# A nanobody against fungal nuclear transport factor 2

The binder covers a largely helical face of fungal nuclear transport factor 2, together with the adjoining loops. This surface mixes hydrophobic side chains with charged ones and exposed backbone. All structures and outcomes here are computed predictions, not assay results.

Target: MSDFQAIAVEFVKHYYNTFDTDRASLVGLYRDNSMLTFQGSQHLGAASIAEKLVSLPFQKVQHHYNPPDAQPTANGIIVLVTGQLAVDGDADRPLGFSQAFHLVQDPAGQWFVYNDIFNLVVV

Starting nanobody: QVQLVESGGGLVQAGGSLRLSCAASGITSDFQNMGWYRQAPGKERELVAGIILSSGRTYYADSVKGRFTISRDNAKNTVYLQMNSLKPEDTAVYYCAAEKRAPFSEFYWGQGTQVTVSS

Modelled complex:
């Protein structure tokens, strides 16, 4: 039996906990062939992605996400997360977001983010 | 047994240069990156620069781009930070760090080296 849902839940918990405490540390979840699309801009490779994430104009951010949805793919797990985030202590004006991850395993069997698509959601 | 030992810190005047070294031992093939972080009094530790071990690609905080250069000596497992055009704002304890890819990530830290930039 596949445990892809359990992997997705643990990944999302780790991802947003790390993002909200020290997002520079997320660099280890990406590889040279990883791609991030952030609000329409594309960043290829772990180094480029790390630079984008640390450049974001958030001093403090907190993600409040719904339970993730996940499906197995031919080579990994696709994960969809929806929720809200609060920036710089403004919990009265949260921003909606949607984020998709494609998780795959490297040759050593460690899960990494192959694809990452993030958008703020306009209601 | 990962050990990271920083050296090269000191007192320097604004506009000057310093080169930090991080001698690393115990870095195995499951390490993904190494880098430099800094912590000023009363502030949280922040990324300065990093290098992806497999590709040699580098990444920087916006505040140091164009002034600092991270590099690695492949033969010696040593990572360097060349710091040029130093500013008083660069005053901090600088820490070498290495990140291992298991299970998601695990960080190893040196004890730090003080950099003080006087005006």
């Amino acid at each position: 039996m596949s445990d892809f849902q359990a992997i997705a839940v643990e990944f999302v918990k780790h991802y947003y906990n790390t993002f909200d405490t020290d997002r520079a540390s997320l660099v280890g979840l990406y590889r040279d062939n990883s791609m991030l699309t952030f609000q329409g801009s594309q960043h290829l490779g772990a180094a480029s992605i790390a630079e984008k994430l640390v450049s974001l104009p958030f001093q403090k951010v907190q993600h409040h996400y719904n339970p993730p949805d996940a499906q197995p793919t031919a080579n990994g797990i696709i994960v969809l997360v929806t929720g809200q985030l609060a920036v710089d202590g403004d919990a009265d004006r949260p921003l909606g977001f949607s984020q998709a991850f494609h998780l795959v395993q490297d040759p050593a069997g460690q899960w990494f983010v192959y694809n990452d698509i993030f958008n703020l959601v306009v209601v | 047994q990962v050990q990271l030992v920083e050296s090269g810190g000191g007192l320097v005047q604004a506009g000057g240069s310093l080169r930090l070294s991080c001698a690393a031992s115990g870095i195995t093939s499951d390490f993904q990156n190494m880098g430099w972080y800094r912590q000023a009094p009363g502030k949280e530790r922040e990324l300065v620069a990093g290098i992806i071990l497999s590709s040699g690609r580098t990444y920087y905080a916006d505040s140091v781009k164009g002034r600092f250069t991270i590099s690695r000596d492949n033969a010696k497992n040593t990572v360097y930070l060349q710091m040029n055009s130093l500013k008083p704002e660069d005053t901090a304890v600088y820490y070498c760090a290495a990140e291992k890819r298991a299970p998601f990530s695990e960080f190893y830290w040196g004890q730090g080296t003080q950099v003080t930039v006087s005006s």

Residues are numbered sequentially along each chain, not by an antibody scheme. Edits always refer to the binder, and each design is compared with its parent, the best design so far.

## The CDR loops around target R31 and D32

T58->R + R101->F + F107->Y gives much lower predicted affinity. In the parent, T58 in CDR2 grazes target A47 and E51. In CDR3, R101 lies against the like-charged target R31, and F107 rests on target S25. Removing a charge repulsion should help in principle, but the design has no reliable pose, so its new contacts are unknown.

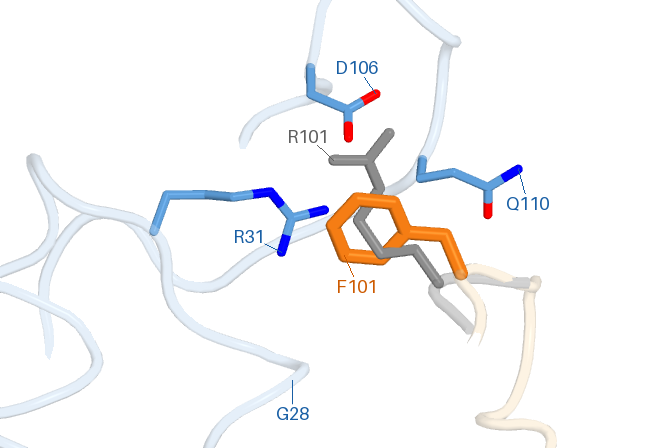
R101->F overlaid on the parent's pose near target G28, R31, D106 and Q110, with the old side chain gray, the new one orange and target residues blue. Throughout, dashed lines are the polar contacts of just the one model drawn; the description keeps to bonds found in a majority of the models.

With S54->Y alone, predicted affinity is far lower. This CDR2 serine lightly touches target D32, and the tyrosine design cannot be placed with confidence. A small hydroxyl side chain may fit beside the aspartate where a ring does not.

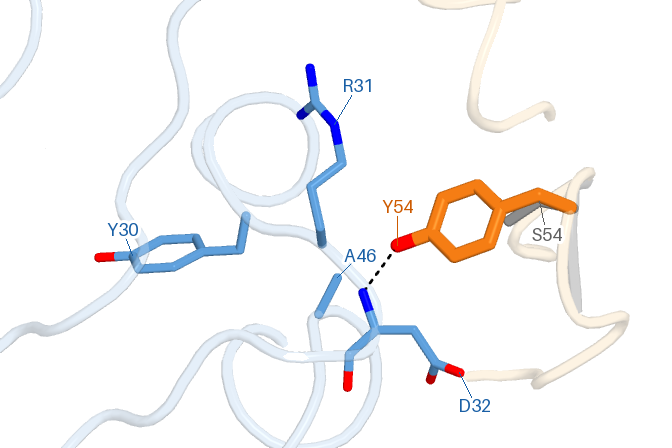
S54->Y near target Y30, R31, D32 and A46.

Predicted affinity is also much lower for Q32->F + N33->L + R101->Y. In CDR1, Q32 hydrogen-bonds to the backbone of target V27 and Y30, while N33 brushes target V27 and G28. Phenylalanine cannot supply those bonds, a possible cause, but no dependable pose emerges and the three edits cannot be separated.

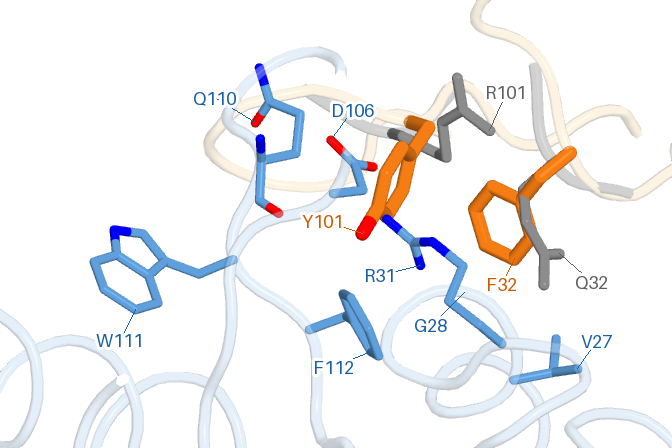
Q32->F + R101->Y overlaid on the parent's pose near target V27, G28, R31 and W111.

S54->R + R101->F + F104->M sharply lowers predicted affinity. F104 in CDR3 sits against target E10, F11, H14 and L29, and flexible methionine may replace its flat ring poorly. Arginine at 54 could in principle pair with target D32, but the binding arrangement is unresolved.

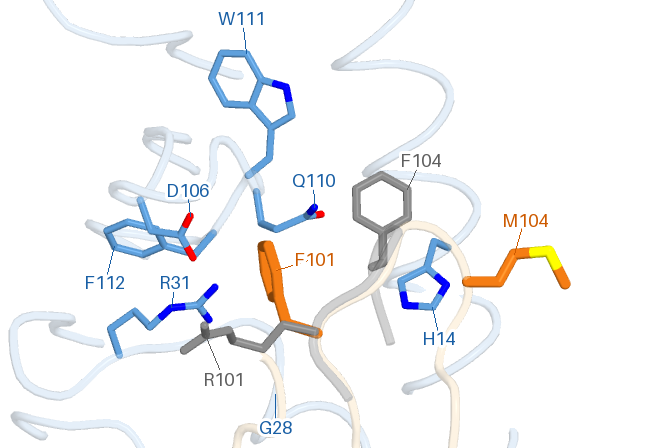
R101->F + F104->M overlaid on the parent's pose near target H14, R31, Q110 and W111.

## CDR1 and CDR2 around target V27

For N33->W, predicted affinity is much lower. The parent's asparagine only skims target V27 and G28, yet tryptophan leaves no credible pose. A light contact need not mean spare room, and the indole may crowd the target or distort CDR1.

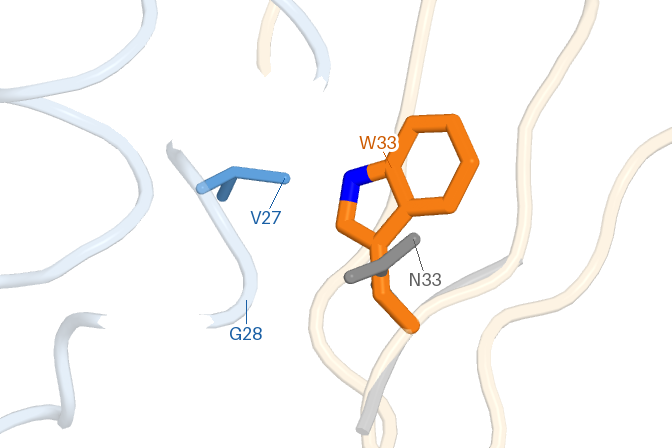
N33->W overlaid on the parent's pose beside target V27 and G28.

Y59->R lowers predicted affinity by a wide margin. Y59 in CDR2 lies across target V27, A47, A50 and E51, and the arginine design has no trustworthy placement. Despite the nearby glutamate, this mostly nonpolar patch probably suits a ring better than a charge.

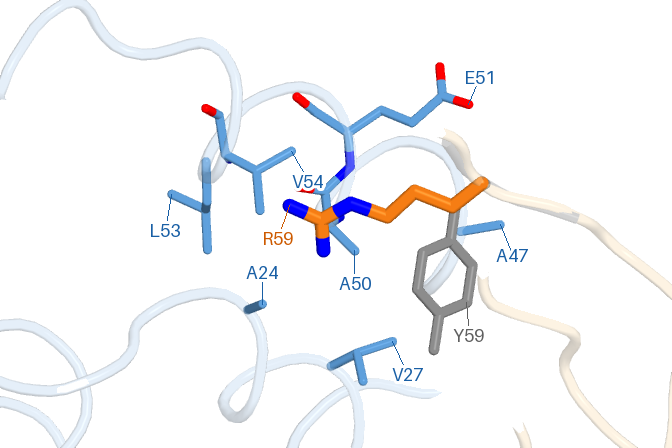
Y59->R overlaid on the parent's pose near target V27, A47, A50 and E51.

S54->Q + Y59->F + F104->L likewise has far lower predicted affinity. It keeps the ring at 59 without its hydroxyl, enlarges the side chain beside target D32 and removes the ring against target F11 and H14. With the pose uncertain, any of these could be responsible.

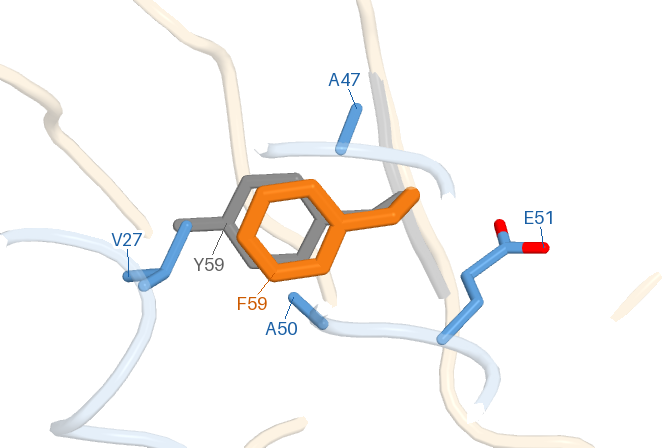
Y59->F overlaid on the parent's pose near target V27, A47, A50 and E51.

## CDR3 and its neighboring loops

Predicted affinity is much lower with K100->V + R101->I + P103->R, all in CDR3. In the parent, K100 has no stable target contact, R101 meets target R31 and P103 just reaches target Q110. The design yields no reliable complex, and these few contacts do not explain the loss.

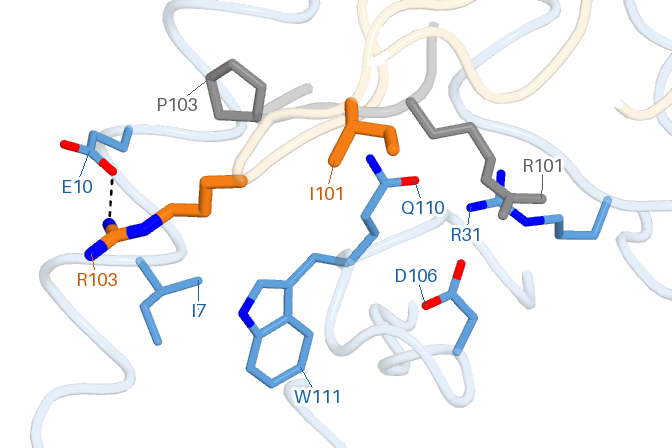
R101->I + P103->R near target E10, R31, Q110 and W111.

S54->H + T58->D + E99->L brings a steep fall in predicted affinity. Leucine cannot keep the hydrogen bond from E99 in CDR3 to the backbone of target G28, and aspartate at 58 adds negative charge near target E51. Position 54 also grows again. Without a settled pose, these remain candidate causes.

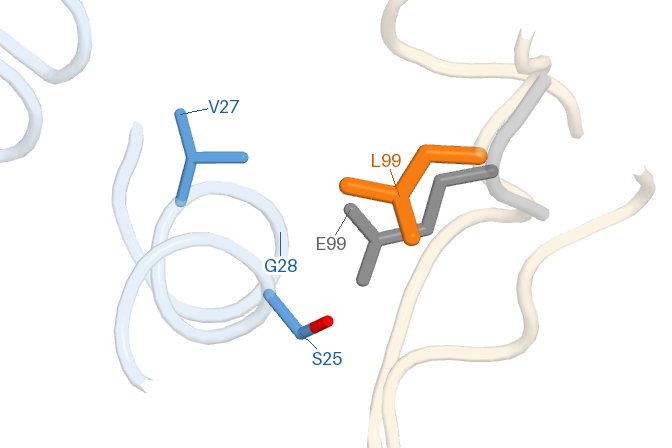
E99->L near target S25, V27 and G28.

For Q32->Y + T58->K + R101->W, predicted affinity is far lower. Lysine might complement target E51, but large rings replace both the glutamine that bonds to the target backbone and the arginine beside target R31. Crowding is plausible, although the design cannot be positioned reliably. Through all these designs, the starting nanobody remains the parent.

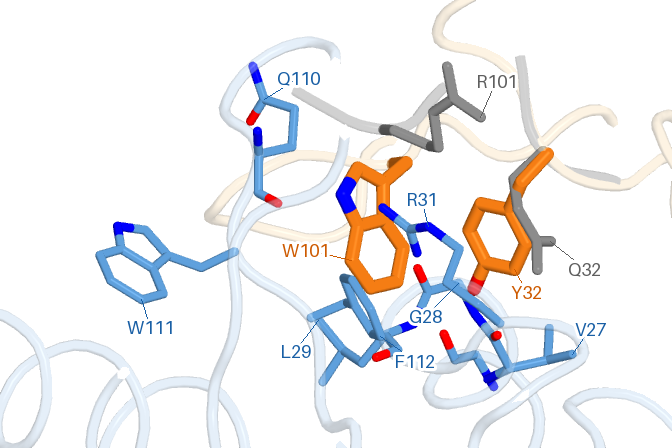
Q32->Y + R101->W overlaid on the parent's pose near target V27, G28, R31 and W111.

P103->R alone gives higher predicted affinity and becomes the parent. Where proline only grazed target Q110, arginine lies against target E10 and forms a salt bridge with it. Its backbone also hydrogen-bonds to target Q110 and to the backbone of target W111, perhaps because it has the amide hydrogen that proline lacks. In the framework, Y37, D62 and K65 gain packing against target A24, S55 and E51, respectively. The earlier loss with P103->R therefore appears to depend on the accompanying K100->V + R101->I.

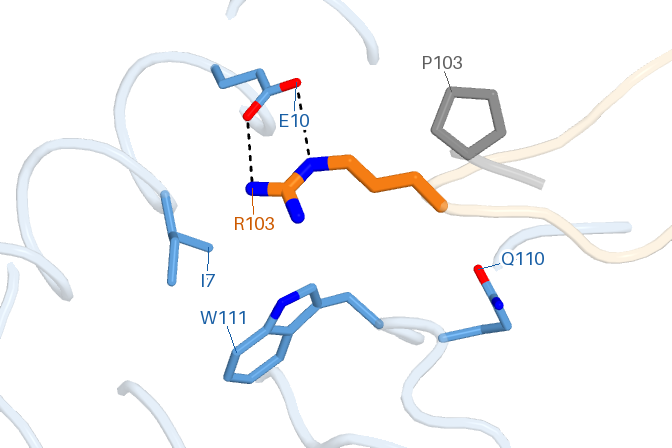
P103->R near target I7, E10, Q110 and W111.

With E99->N + R101->P + F107->Y, predicted affinity is higher again, and all three edits are carried forward. P101 rests on target R31 and Q110 without the charge repulsion. Y107 keeps the packing on target S25 and adds hydrogen bonds to the backbone of target S25 and G28, perhaps offsetting the bond lost as N99 now only brushes target G28. Elsewhere, binder I52 gains packing on target A46, while binder Q32 and K65 lose packing on target G28 and E51, respectively. No edit can take sole credit, and F107->Y also appeared in a design that fared much worse.

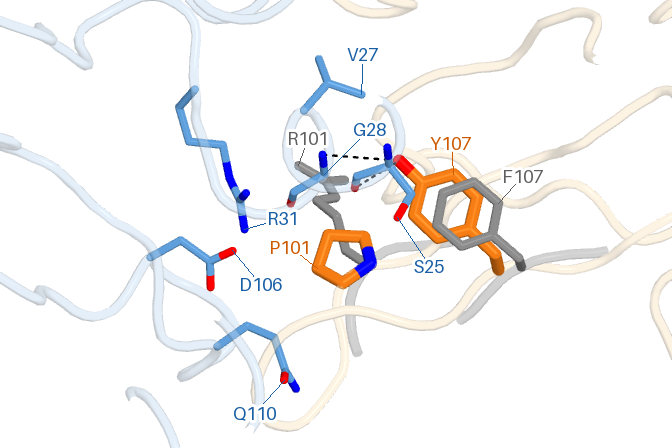
R101->P + F107->Y near target S25, G28, R31 and Q110.

R103->G leaves predicted affinity about the same, and the parent is retained. Glycine loses the salt bridge to target E10 and both backbone hydrogen bonds, keeping only a light touch on target Q110. Those contacts thus appear dispensable in this background. The earlier gain may owe something to removing proline's constraint on the loop.

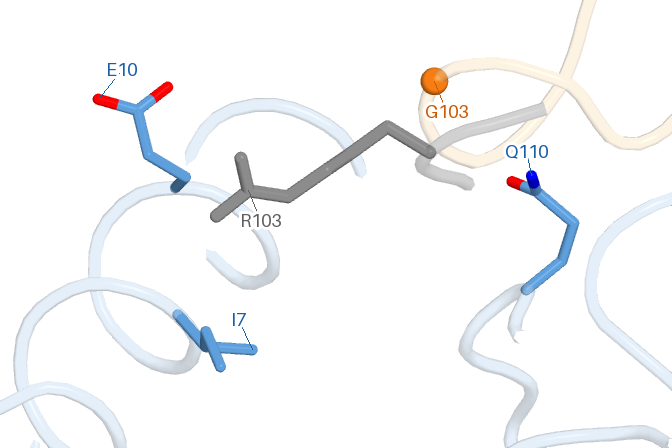
R103->G near target I7, E10 and Q110.

## CDR2 and CDR3 on opposite sides of the site

Predicted affinity is much lower for I52->Q + R57->V + R103->I. In CDR2, I52 covers target A46 and A47, and R57 grazes target A47. No convincing pose remains. Since glycine is tolerated at 103, losing the salt bridge is an unlikely sole cause. Polar glutamine against the alanines, or branched isoleucine in CDR3, may matter more.

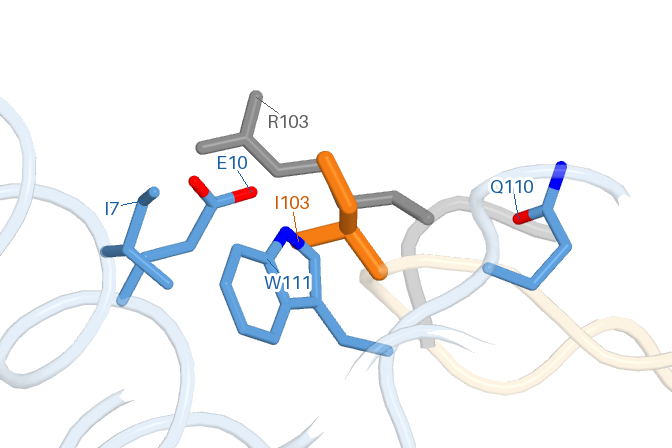
R103->I overlaid on the parent's pose near target I7, E10, Q110 and W111.

R57->G + P101->N + F104->N also lowers predicted affinity greatly. It removes the light contact with target A47, the proline against target R31 and Q110, and the ring that now meets target E10, F11, H14 and W111. Small, polar asparagine probably cannot replace that ring, though the pose is uncertain and the edit is not isolated.

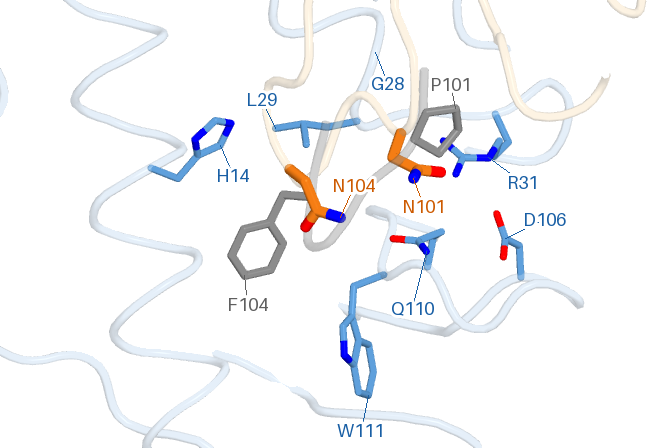
P101->N + F104->N overlaid on the parent's pose near target H14, R31, Q110 and W111.

## What the target favors

The best design carries E99->N + R101->P + P103->R + F107->Y. It has a confidently modelled interface and much higher predicted affinity than the start.

Final nanobody: QVQLVESGGGLVQAGGSLRLSCAASGITSDFQNMGWYRQAPGKERELVAGIILSSGRTYYADSVKGRFTISRDNAKNTVYLQMNSLKPEDTAVYYCAANKPARFSEYYWGQGTQVTVSS

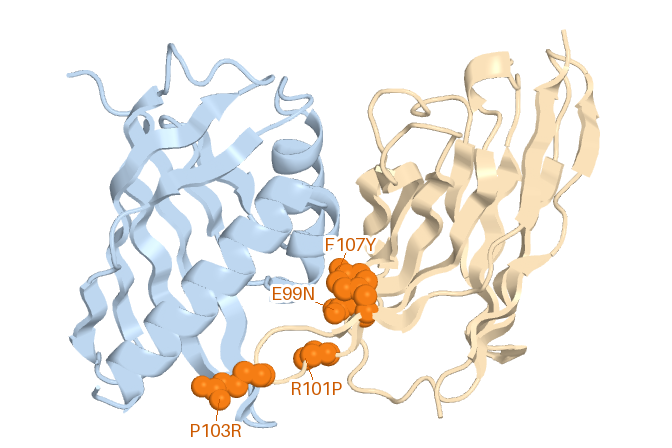
The whole final complex, with the target pale blue, the binder pale orange and the side chains that differ from the start as orange spheres.

The predictions favor nonpolar cover over the target's helices. Binder Y59 lies on target V27, A47, A50 and E51, binder I52 on target A46 and A47, and framework L47 on target A24 and V54. Binder F104 supplies a second ring beside target F11, H14 and W111, although it is only ever edited in combination.

The polar sites appear to suit hydrogen-bonding side chains: binder Q32 and Y107 for the exposed backbone between target S25 and Y30, and a small serine at 54 for target D32. Framework K65 and E44 pair with target E51 and K60, respectively. In CDR3, the predictions favor proline at 101 together with N99 and Y107. Position 103 prefers arginine to proline, with glycine doing about as well as arginine.

The clearest edits to avoid are bulky rings at binder positions 33 and 54 and arginine at 59, each of which alone greatly lowers predicted affinity. Rings at 32 or 101 and replacements of F104 are also suspect, on the weaker evidence of combined edits.